# Designing a minibinder against GreB

Our target is the transcription elongation factor GreB.

Target sequence: MNRKLLTAEGYQRLQDELNDLVRKERPEITKIVSWAASLGDRSENADYIYNKRKLREIDRRIRYLTKLFEVAHKVEYSPEQDGKAYFGAWVELENDEGEIIKFRIVGDEEIYGRKDYISLQSPIAKACLGKSVDDEIQVQTPTGKKIWYICQINYNQ

Starting minibinder: QADPRAYFREIESLLNELRARGKNPKEFEKVYEKFKKAYEDGKGELSFSDSYKMQLLIDEMRLLLQ

This is the structural model for those sequences.
Amino acid sequence: MNRKLLTAEGYQRLQDELNDLVRKERPEITKIVSWAASLGDRSENADYIYNKRKLREIDRRIRYLTKLFEVAHKVEYSPEQDGKAYFGAWVELENDEGEIIKFRIVGDEEIYGRKDYISLQSPIAKACLGKSVDDEIQVQTPTGKKIWYICQINYNQ
Amino acid sequence: QADPRAYFREIESLLNELRARGKNPKEFEKVYEKFKKAYEDGKGELSFSDSYKMQLLIDEMRLLLQ
């Protein structure tokens, strides 16, 4: 699948990251690498070696984000979604044991660092799609089939 | 991404957190032991399918631990 869906917030955050890498981080690290290189033997200069590795990491990230934006599709909130769980929704589920979980359905590239974000591709997110409050969902998980009931859906709009 | 040992460390951390909160880890432990055995039988390699299932197990535990 070539398309990468992103919430408006995720799209903007990744775009800001790419701009910061290109316009600030890379120029700054390049200056440090050049300074370290001027001090002598590059193979023994810890500052050169460390910062050259950092530069390679920055370049890898820039390349990744640039290619991501070639296939990224920003998904905006629409009032037509209200009452049903779609991409970008915050969903609260409860099971028969009274356990409550809450998450947002988002694109894979937005999840890093967020424990309350769940991929659109995950079984639990897929089971929620198109469902309404009070609907039962069944999810196949590594620990078995799980039954949840939708308690709340909102888009923070 | 990709290092099977990173998955194992995360799963063990989450299991300990479940225990600390008084939640029953038994179902997760059973699945985790299967992944460890598959890793050992594969001589240090896991299939893509097993790695994906490990990520799903991690996600399931994280949601319960919010």

All the structures and outcomes we will discuss are computed, so every change in binding is a prediction rather than a measurement.

## 1. Glu60→Asn

We begin in the binder's third helix, where Glu60 hydrogen-bonds to and rests against Thr141 and Thr143 in a target loop. Following Glu60→Asn, the complex is predicted to be less stable, so the starting design remains our incumbent, the best so far.

This candidate has no reliable bound pose. Asparagine can form hydrogen bonds too, but it is shorter and uncharged, and it may be unable to engage both threonine hydroxyls as glutamate does.

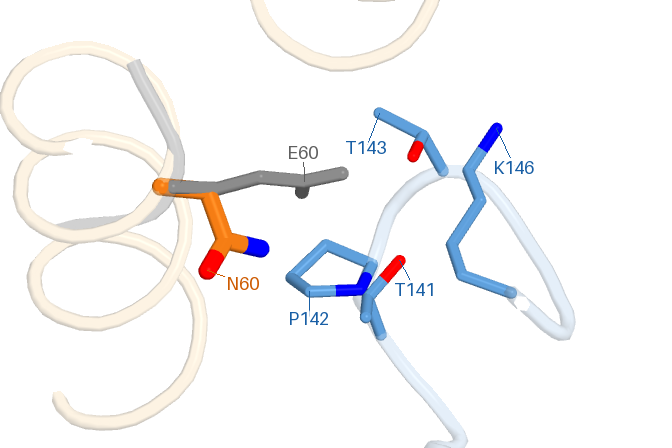
Glu60→Asn is laid onto the earlier design's pose near the target's Thr141, Pro142, Thr143 and Lys146, with the old side chain gray, the new one orange and target residues blue. Here and below, any dashes link polar atoms that lie close in one sampled model; the text counts only contacts that most of the models share.

## 2. Glu27→Ala, Phe35→Leu and Asp50→Gln

Glu27, in the binder's second helix, lies against the target's Thr143 and forms a salt bridge with its Lys146. Phe35 in the same helix and Asp50 in the third have no steady contact with GreB. The predicted binding outlook for this trio is neutral, and we keep the incumbent.

Ala27 still touches Thr143 but cannot make the salt bridge, while Leu35 and Gln50 stay out of contact. So the bridge looks dispensable, although the other replacements could be masking a cost.

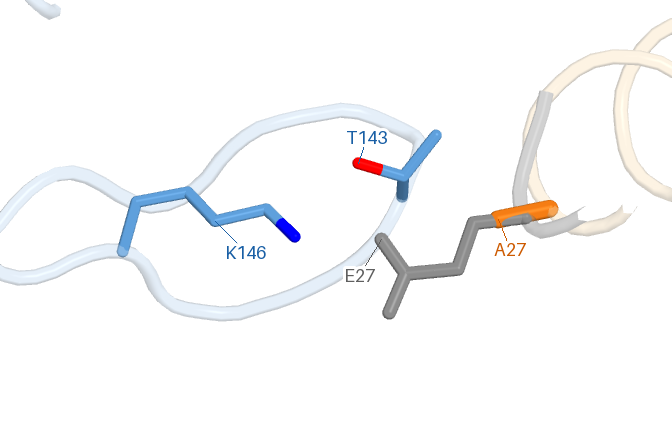
Glu27→Ala is shown with the target's Thr143 and Lys146.

## 3. Leu64→Lys

Near the end of the binder's third helix, Leu64 just grazes the target's Glu99, Ile101 and Trp148. Versus the incumbent, the Leu64→Lys candidate is predicted to bind about equally well, and we set it aside.

Lys64 gains a salt bridge with Glu99, while the binder's Gln66 stops nestling against the target's Lys102. Perhaps these changes cancel, or perhaps Glu99, already paired with the binder's Lys23, has little to gain from another partner.

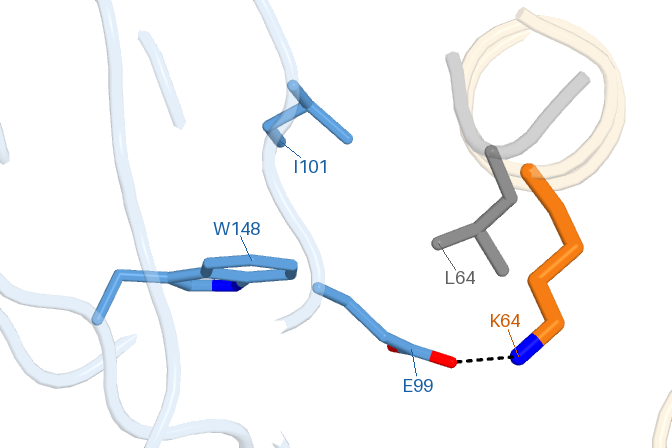
Leu64→Lys is shown with the target's Glu99, Ile101 and Trp148.

## 4. Glu45→Arg and Phe48→Ala

Now consider Glu45, in a binder loop, and Phe48, in the third helix, neither of which steadily touches the target. In the predictions, these replacements render the binder more potent at binding GreB. We carry both forward into a new incumbent.

Neither new side chain makes a steady contact either, so the interface does not explain the gain. A change in the binder's overall charge or its folding might, but we cannot credit either replacement alone.

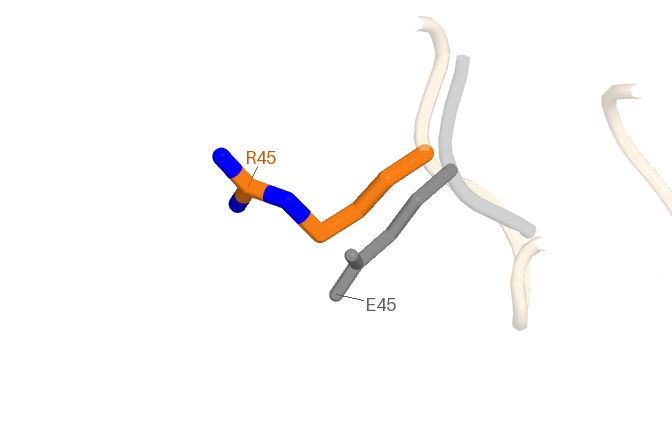
Glu45→Arg is shown with no target residue close enough to draw.

## 5. Phe28→Leu, Leu57→Met and Gln66→Ala

Here three of the binder's contact residues change together. Phe28, in the second helix, leans on the target's Thr143, and Leu57, in the third, on its Pro142. Gln66, at the tail, lies along the target's Lys102 and hydrogen-bonds to its backbone. The expected effect is much weaker binding, and the incumbent stays.

No dependable pose emerges. Notice that leucine and methionine are both still hydrophobic, so shape may matter around this target loop. But shortening Gln66 could equally be responsible.

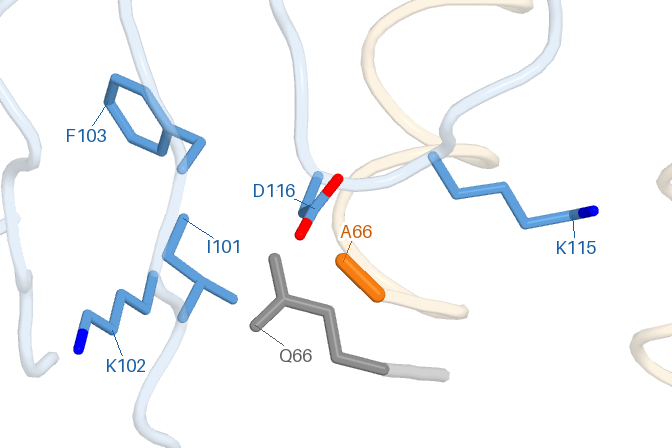
Gln66→Ala is shown with the target's Ile101, Lys102, Phe103, Lys115 and Asp116.

## 6. Glu60→Thr

We return to the binder's Glu60 and its hydrogen bonds to the target's Thr141 and Thr143. Following Glu60→Thr, the modelled complex is far less stable, so we retain glutamate.

Again the binder's placement is uncertain. Threonine offers a hydroxyl, but on a short, branched side chain that is also less at home in a helix. Together with asparagine, it suggests that polarity is insufficient without glutamate's reach or charge.

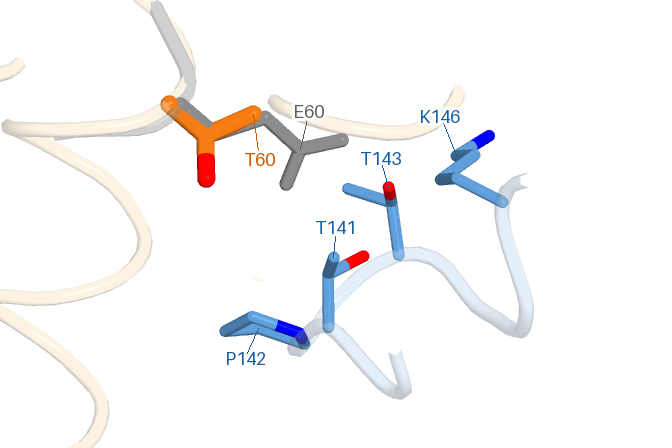
Glu60→Thr is laid onto the earlier design's pose beside the target's Thr141, Pro142, Thr143 and Lys146.

## 7. Glu27→Ile, Phe28→His and Asp59→Val

The binder's Glu27 and Phe28 both touch the target's Thr143, with Glu27 also pairing with Lys146. In the binder's third helix, Asp59 sits against the target's Ile118. The computed outlook for binding is negative, and we pass on this candidate.

We have no trustworthy pose to inspect. Histidine makes position 28 more polar, while isoleucine and valine branch close to the backbone and may fit poorly in these helices. Any of these could contribute.

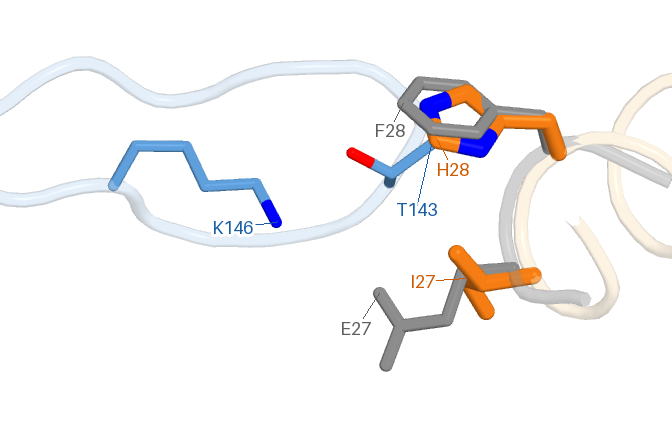
Glu27→Ile and Phe28→His are shown with the target's Thr143 and Lys146.

## 8. Asp59→Glu

This time the binder's Asp59, resting on the target's Ile118, changes alone, keeping its charge and growing by one methylene group. Versus the incumbent, the Asp59→Glu candidate is predicted to be a much stronger binder. It becomes the new incumbent.

Glu59 keeps the Ile118 contact and adds a hydrogen bond to the target's Ser122, although the binder's Gln66 loses its close fit against the target's Lys102. The extra length probably brings the carboxylate within reach of the serine. Glutamate also favors helices more than aspartate does, which may help.

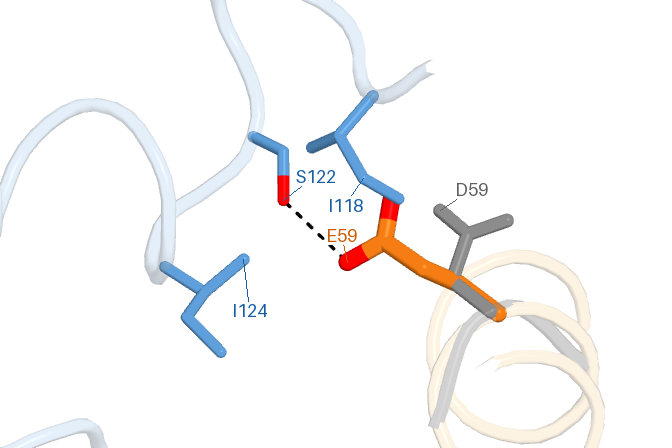
Asp59→Glu is shown with the target's Ile118, Ser122 and Ile124.

## 9. Lys53→Tyr

Lys53, in the binder's third helix, only brushes the target's Pro142. Lys53→Tyr is expected to leave the binder about as potent at binding as the incumbent, so we do not adopt it.

Tyr53 does settle onto Pro142, as aromatic rings often do with proline. Apparently this additional contact contributes little, perhaps because the binder's Val31, Leu56 and Leu57 already cover that proline.

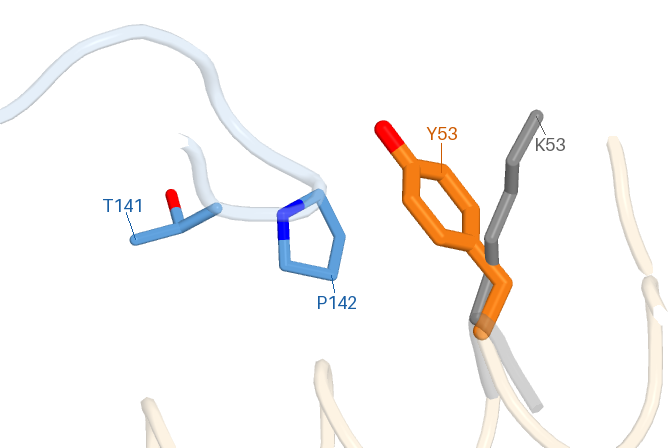
Lys53→Tyr is shown with the target's Thr141 and Pro142.

## 10. Asp3→Ser, Lys23→Arg and Lys53→Thr

Asp3, in the binder's opening loop, has no steady target contact. Lys23, in another binder loop, forms a salt bridge with the target's Glu99, and Lys53 skims its Pro142. The predicted effect of these replacements is stronger binding, and all three enter the incumbent.

Ser3 remains out of contact, Arg23 preserves the bridge, and Thr53 rests on Pro142. The binder's Gln66 also regains its fit against the target's Lys102. Arginine can engage a carboxylate through two hydrogen bonds, which might help, but nothing isolates its contribution. And remember that tyrosine also reached Pro142 without a predicted gain.

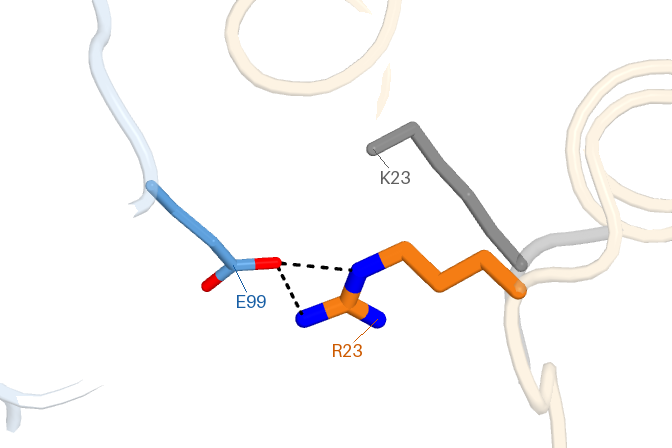
Lys23→Arg is shown with the target's Glu99.

## 11. Ala2→Pro, Tyr7→Gln and Phe35→Leu

These positions lie in the binder's opening loop, first helix and second helix, respectively, and none has a steady contact with GreB. Following the three replacements, the complex is predicted to be more stable. This candidate takes over as the incumbent.

The new residues also stay off the target, so contacts give us no explanation, and the effect may run through the binder's own fold. Phe35→Leu appeared earlier in a neutral combination, which leaves its individual role unclear.

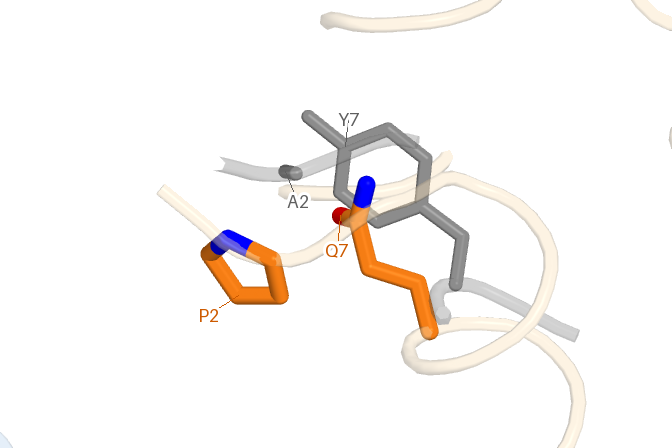
Ala2→Pro and Tyr7→Gln are shown with no target residue near enough to draw.

## 12. Glu60→Ile

What happens with a hydrophobic side chain in place of the binder's Glu60, which both touches and hydrogen-bonds to the target's Thr141 and Thr143? The predicted binding outlook for Glu60→Ile is strongly negative, and the incumbent stands.

The candidate finds no convincing pose. Isoleucine's side chain cannot hydrogen-bond to either threonine. Like asparagine and threonine, it lacks both glutamate's length and its carboxylate, so those features probably anchor the binder here.

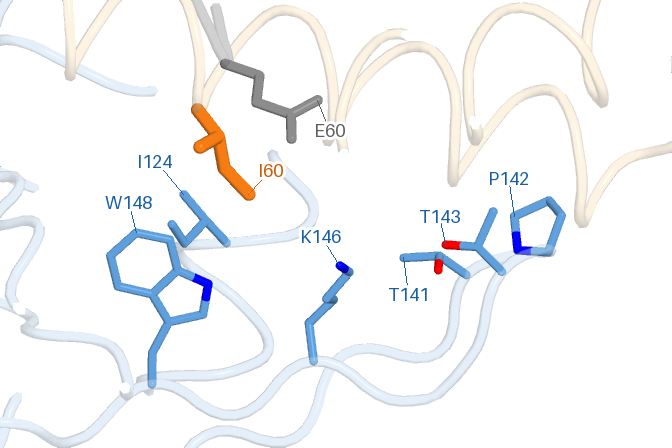
Glu60→Ile is shown with the target's Ile124, Thr141, Pro142, Thr143, Lys146 and Trp148.

## 13. Leu57→Phe and Leu63→Thr

Both leucines belong to the binder's third helix. Leu57 meets the target's Pro142, while Leu63 sits in a hydrophobic patch formed by its Ile101, Phe103 and Ile118. Versus the incumbent, this candidate is predicted to be a far weaker binder, so both leucines stay.

Its bound arrangement is uncertain. Phenylalanine may crowd the proline, and the smaller, polar threonine may leave the patch poorly covered. We cannot divide the loss between them.

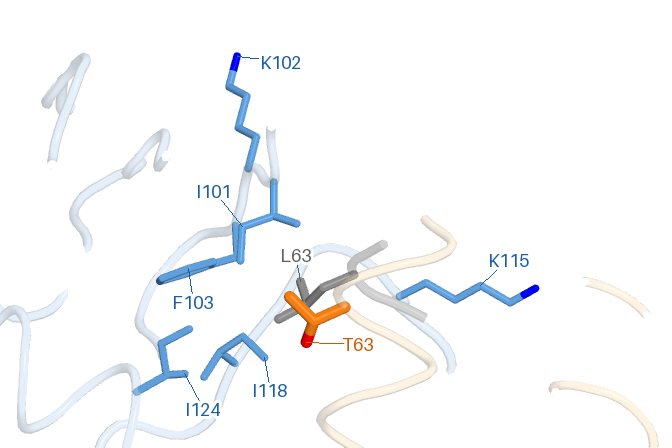
Leu63→Thr is shown with the target's Ile101, Lys102, Phe103, Lys115, Ile118 and Ile124.

## 14. Arg23→Glu, Tyr52→Leu and Leu63→Trp

The binder's Arg23 pairs with the target's Glu99. In the binder's third helix, Tyr52 lightly touches the target's Gln121 and Pro123, and Leu63 occupies the hydrophobic patch. These replacements are expected to render the binder much less potent at binding, and we keep none.

No reliable pose is available. Glu23 would put a negative charge opposite Glu99, and tryptophan may be too bulky for the patch. Together with the threonine candidate, this hints that leucine's size suits position 63, though neither tests it alone.

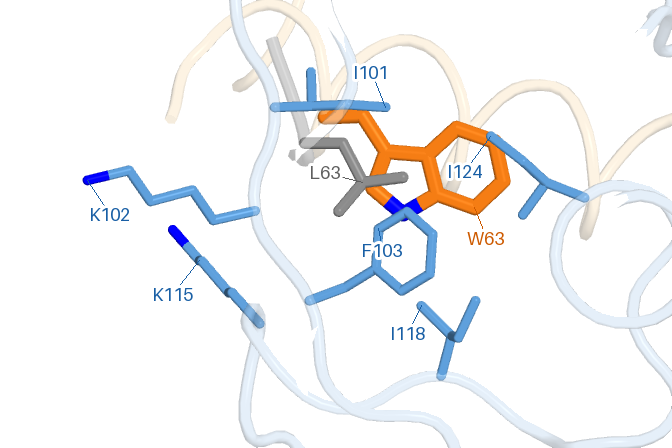
Leu63→Trp is shown with the target's Ile101, Lys102, Phe103, Lys115, Ile118 and Ile124.

## 15. Arg23→Val and Gln66→Met

Here we change two polar contacts on the target's strands: the binder's Arg23 bridges to Glu99, and its Gln66 hydrogen-bonds to the backbone of Lys102. The predicted effect is that binding gets much weaker, leaving the incumbent in place.

Val23 has no steady target contact. Met66 gives up the hydrogen bond and lies against the target's Lys115 and Asp116, while the binder's Arg62 loses its contact with Lys115. The new nonpolar contacts apparently cannot make up for what is lost.

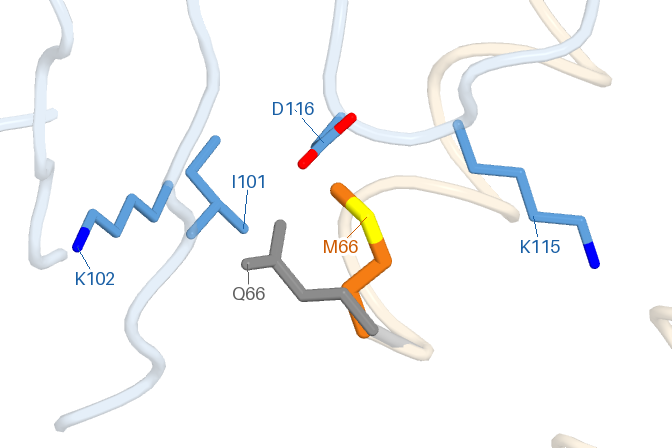
Gln66→Met is shown with the target's Ile101, Lys102, Lys115 and Asp116.

## 16. Glu27→His, Phe28→Gln and Arg62→Tyr

The binder's Glu27 and Phe28 lie against the target's Thr143, Glu27 also bridges to Lys146, and Arg62, in the third helix, rests on the target's Lys115. Following these replacements, the computed complex is far less stable, and the incumbent holds.

His27 and Gln28 still touch Thr143, and Tyr62 still touches Lys115, but the salt bridge disappears. Elsewhere, the binder's Leu57 comes off the target's Pro142, and Glu60 no longer fits snugly against Thr141. Since losing that bridge seemed tolerable earlier, a loosened grip on the target loop is the more plausible explanation.

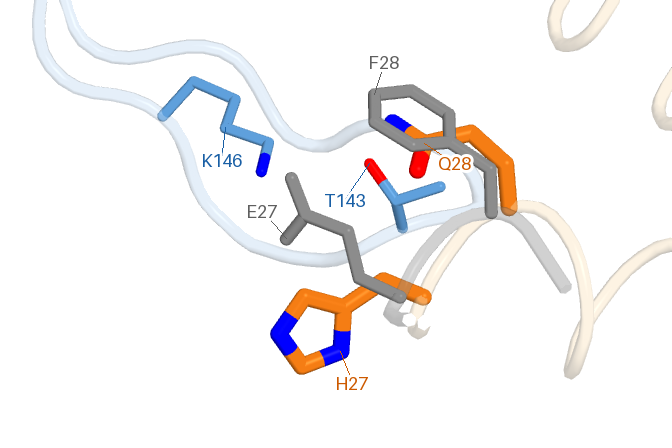
Glu27→His and Phe28→Gln are shown with the target's Thr143 and Lys146.

## What GreB asks of a binder

Our best design is candidate 11, with this sequence: QPSPRAQFREIESLLNELRARGRNPKEFEKVYEKLKKAYEDGKGRLSASDSYTMQLLIEEMRLLLQ

It carries Ala2→Pro, Asp3→Ser, Tyr7→Gln, Lys23→Arg, Phe35→Leu, Glu45→Arg, Phe48→Ala, Lys53→Thr and Asp59→Glu. It is predicted to bind far better than the starting design, with a confidently modelled interface.

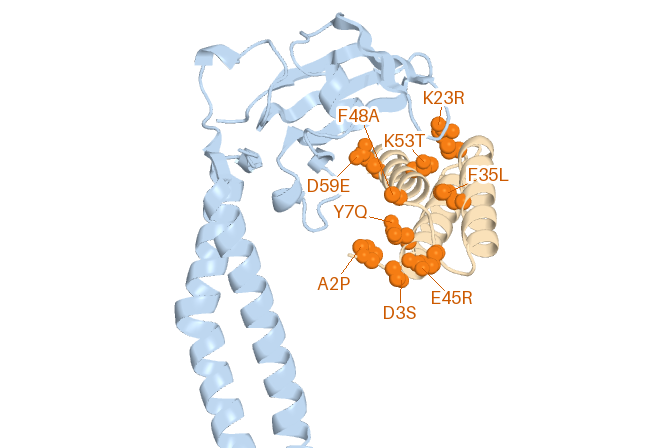
The whole final complex shows the target in pale blue, the binder in pale orange and the side chains that differ from the start as orange spheres.

The predictions most clearly favor two binder glutamates: Glu60, hydrogen-bonding to the target's Thr141 and Thr143, and Glu59, long enough to reach its Ser122 while touching Ile118. They also favor keeping the binder's largely hydrophobic cover of Phe28, Val31, Leu56 and Leu57 around the target's Pro142 and Thr143. Every candidate that alters position 28 or 57 fares worse, though always with other replacements, and positions 31 and 56 are untested.

With the same caution about combined changes, the predictions favor leucine at binder position 63 for the target's hydrophobic patch, a positive charge at 23 facing Glu99, and glutamine at 66 beside the backbone of Lys102. Binder positions 27, 53 and 64 look more forgiving, and a new contact there need not improve predicted binding. What they argue against is shortening or neutralizing the binder's Glu60, resizing its contact leucines, and trading its polar contacts on the target's strands for nonpolar ones.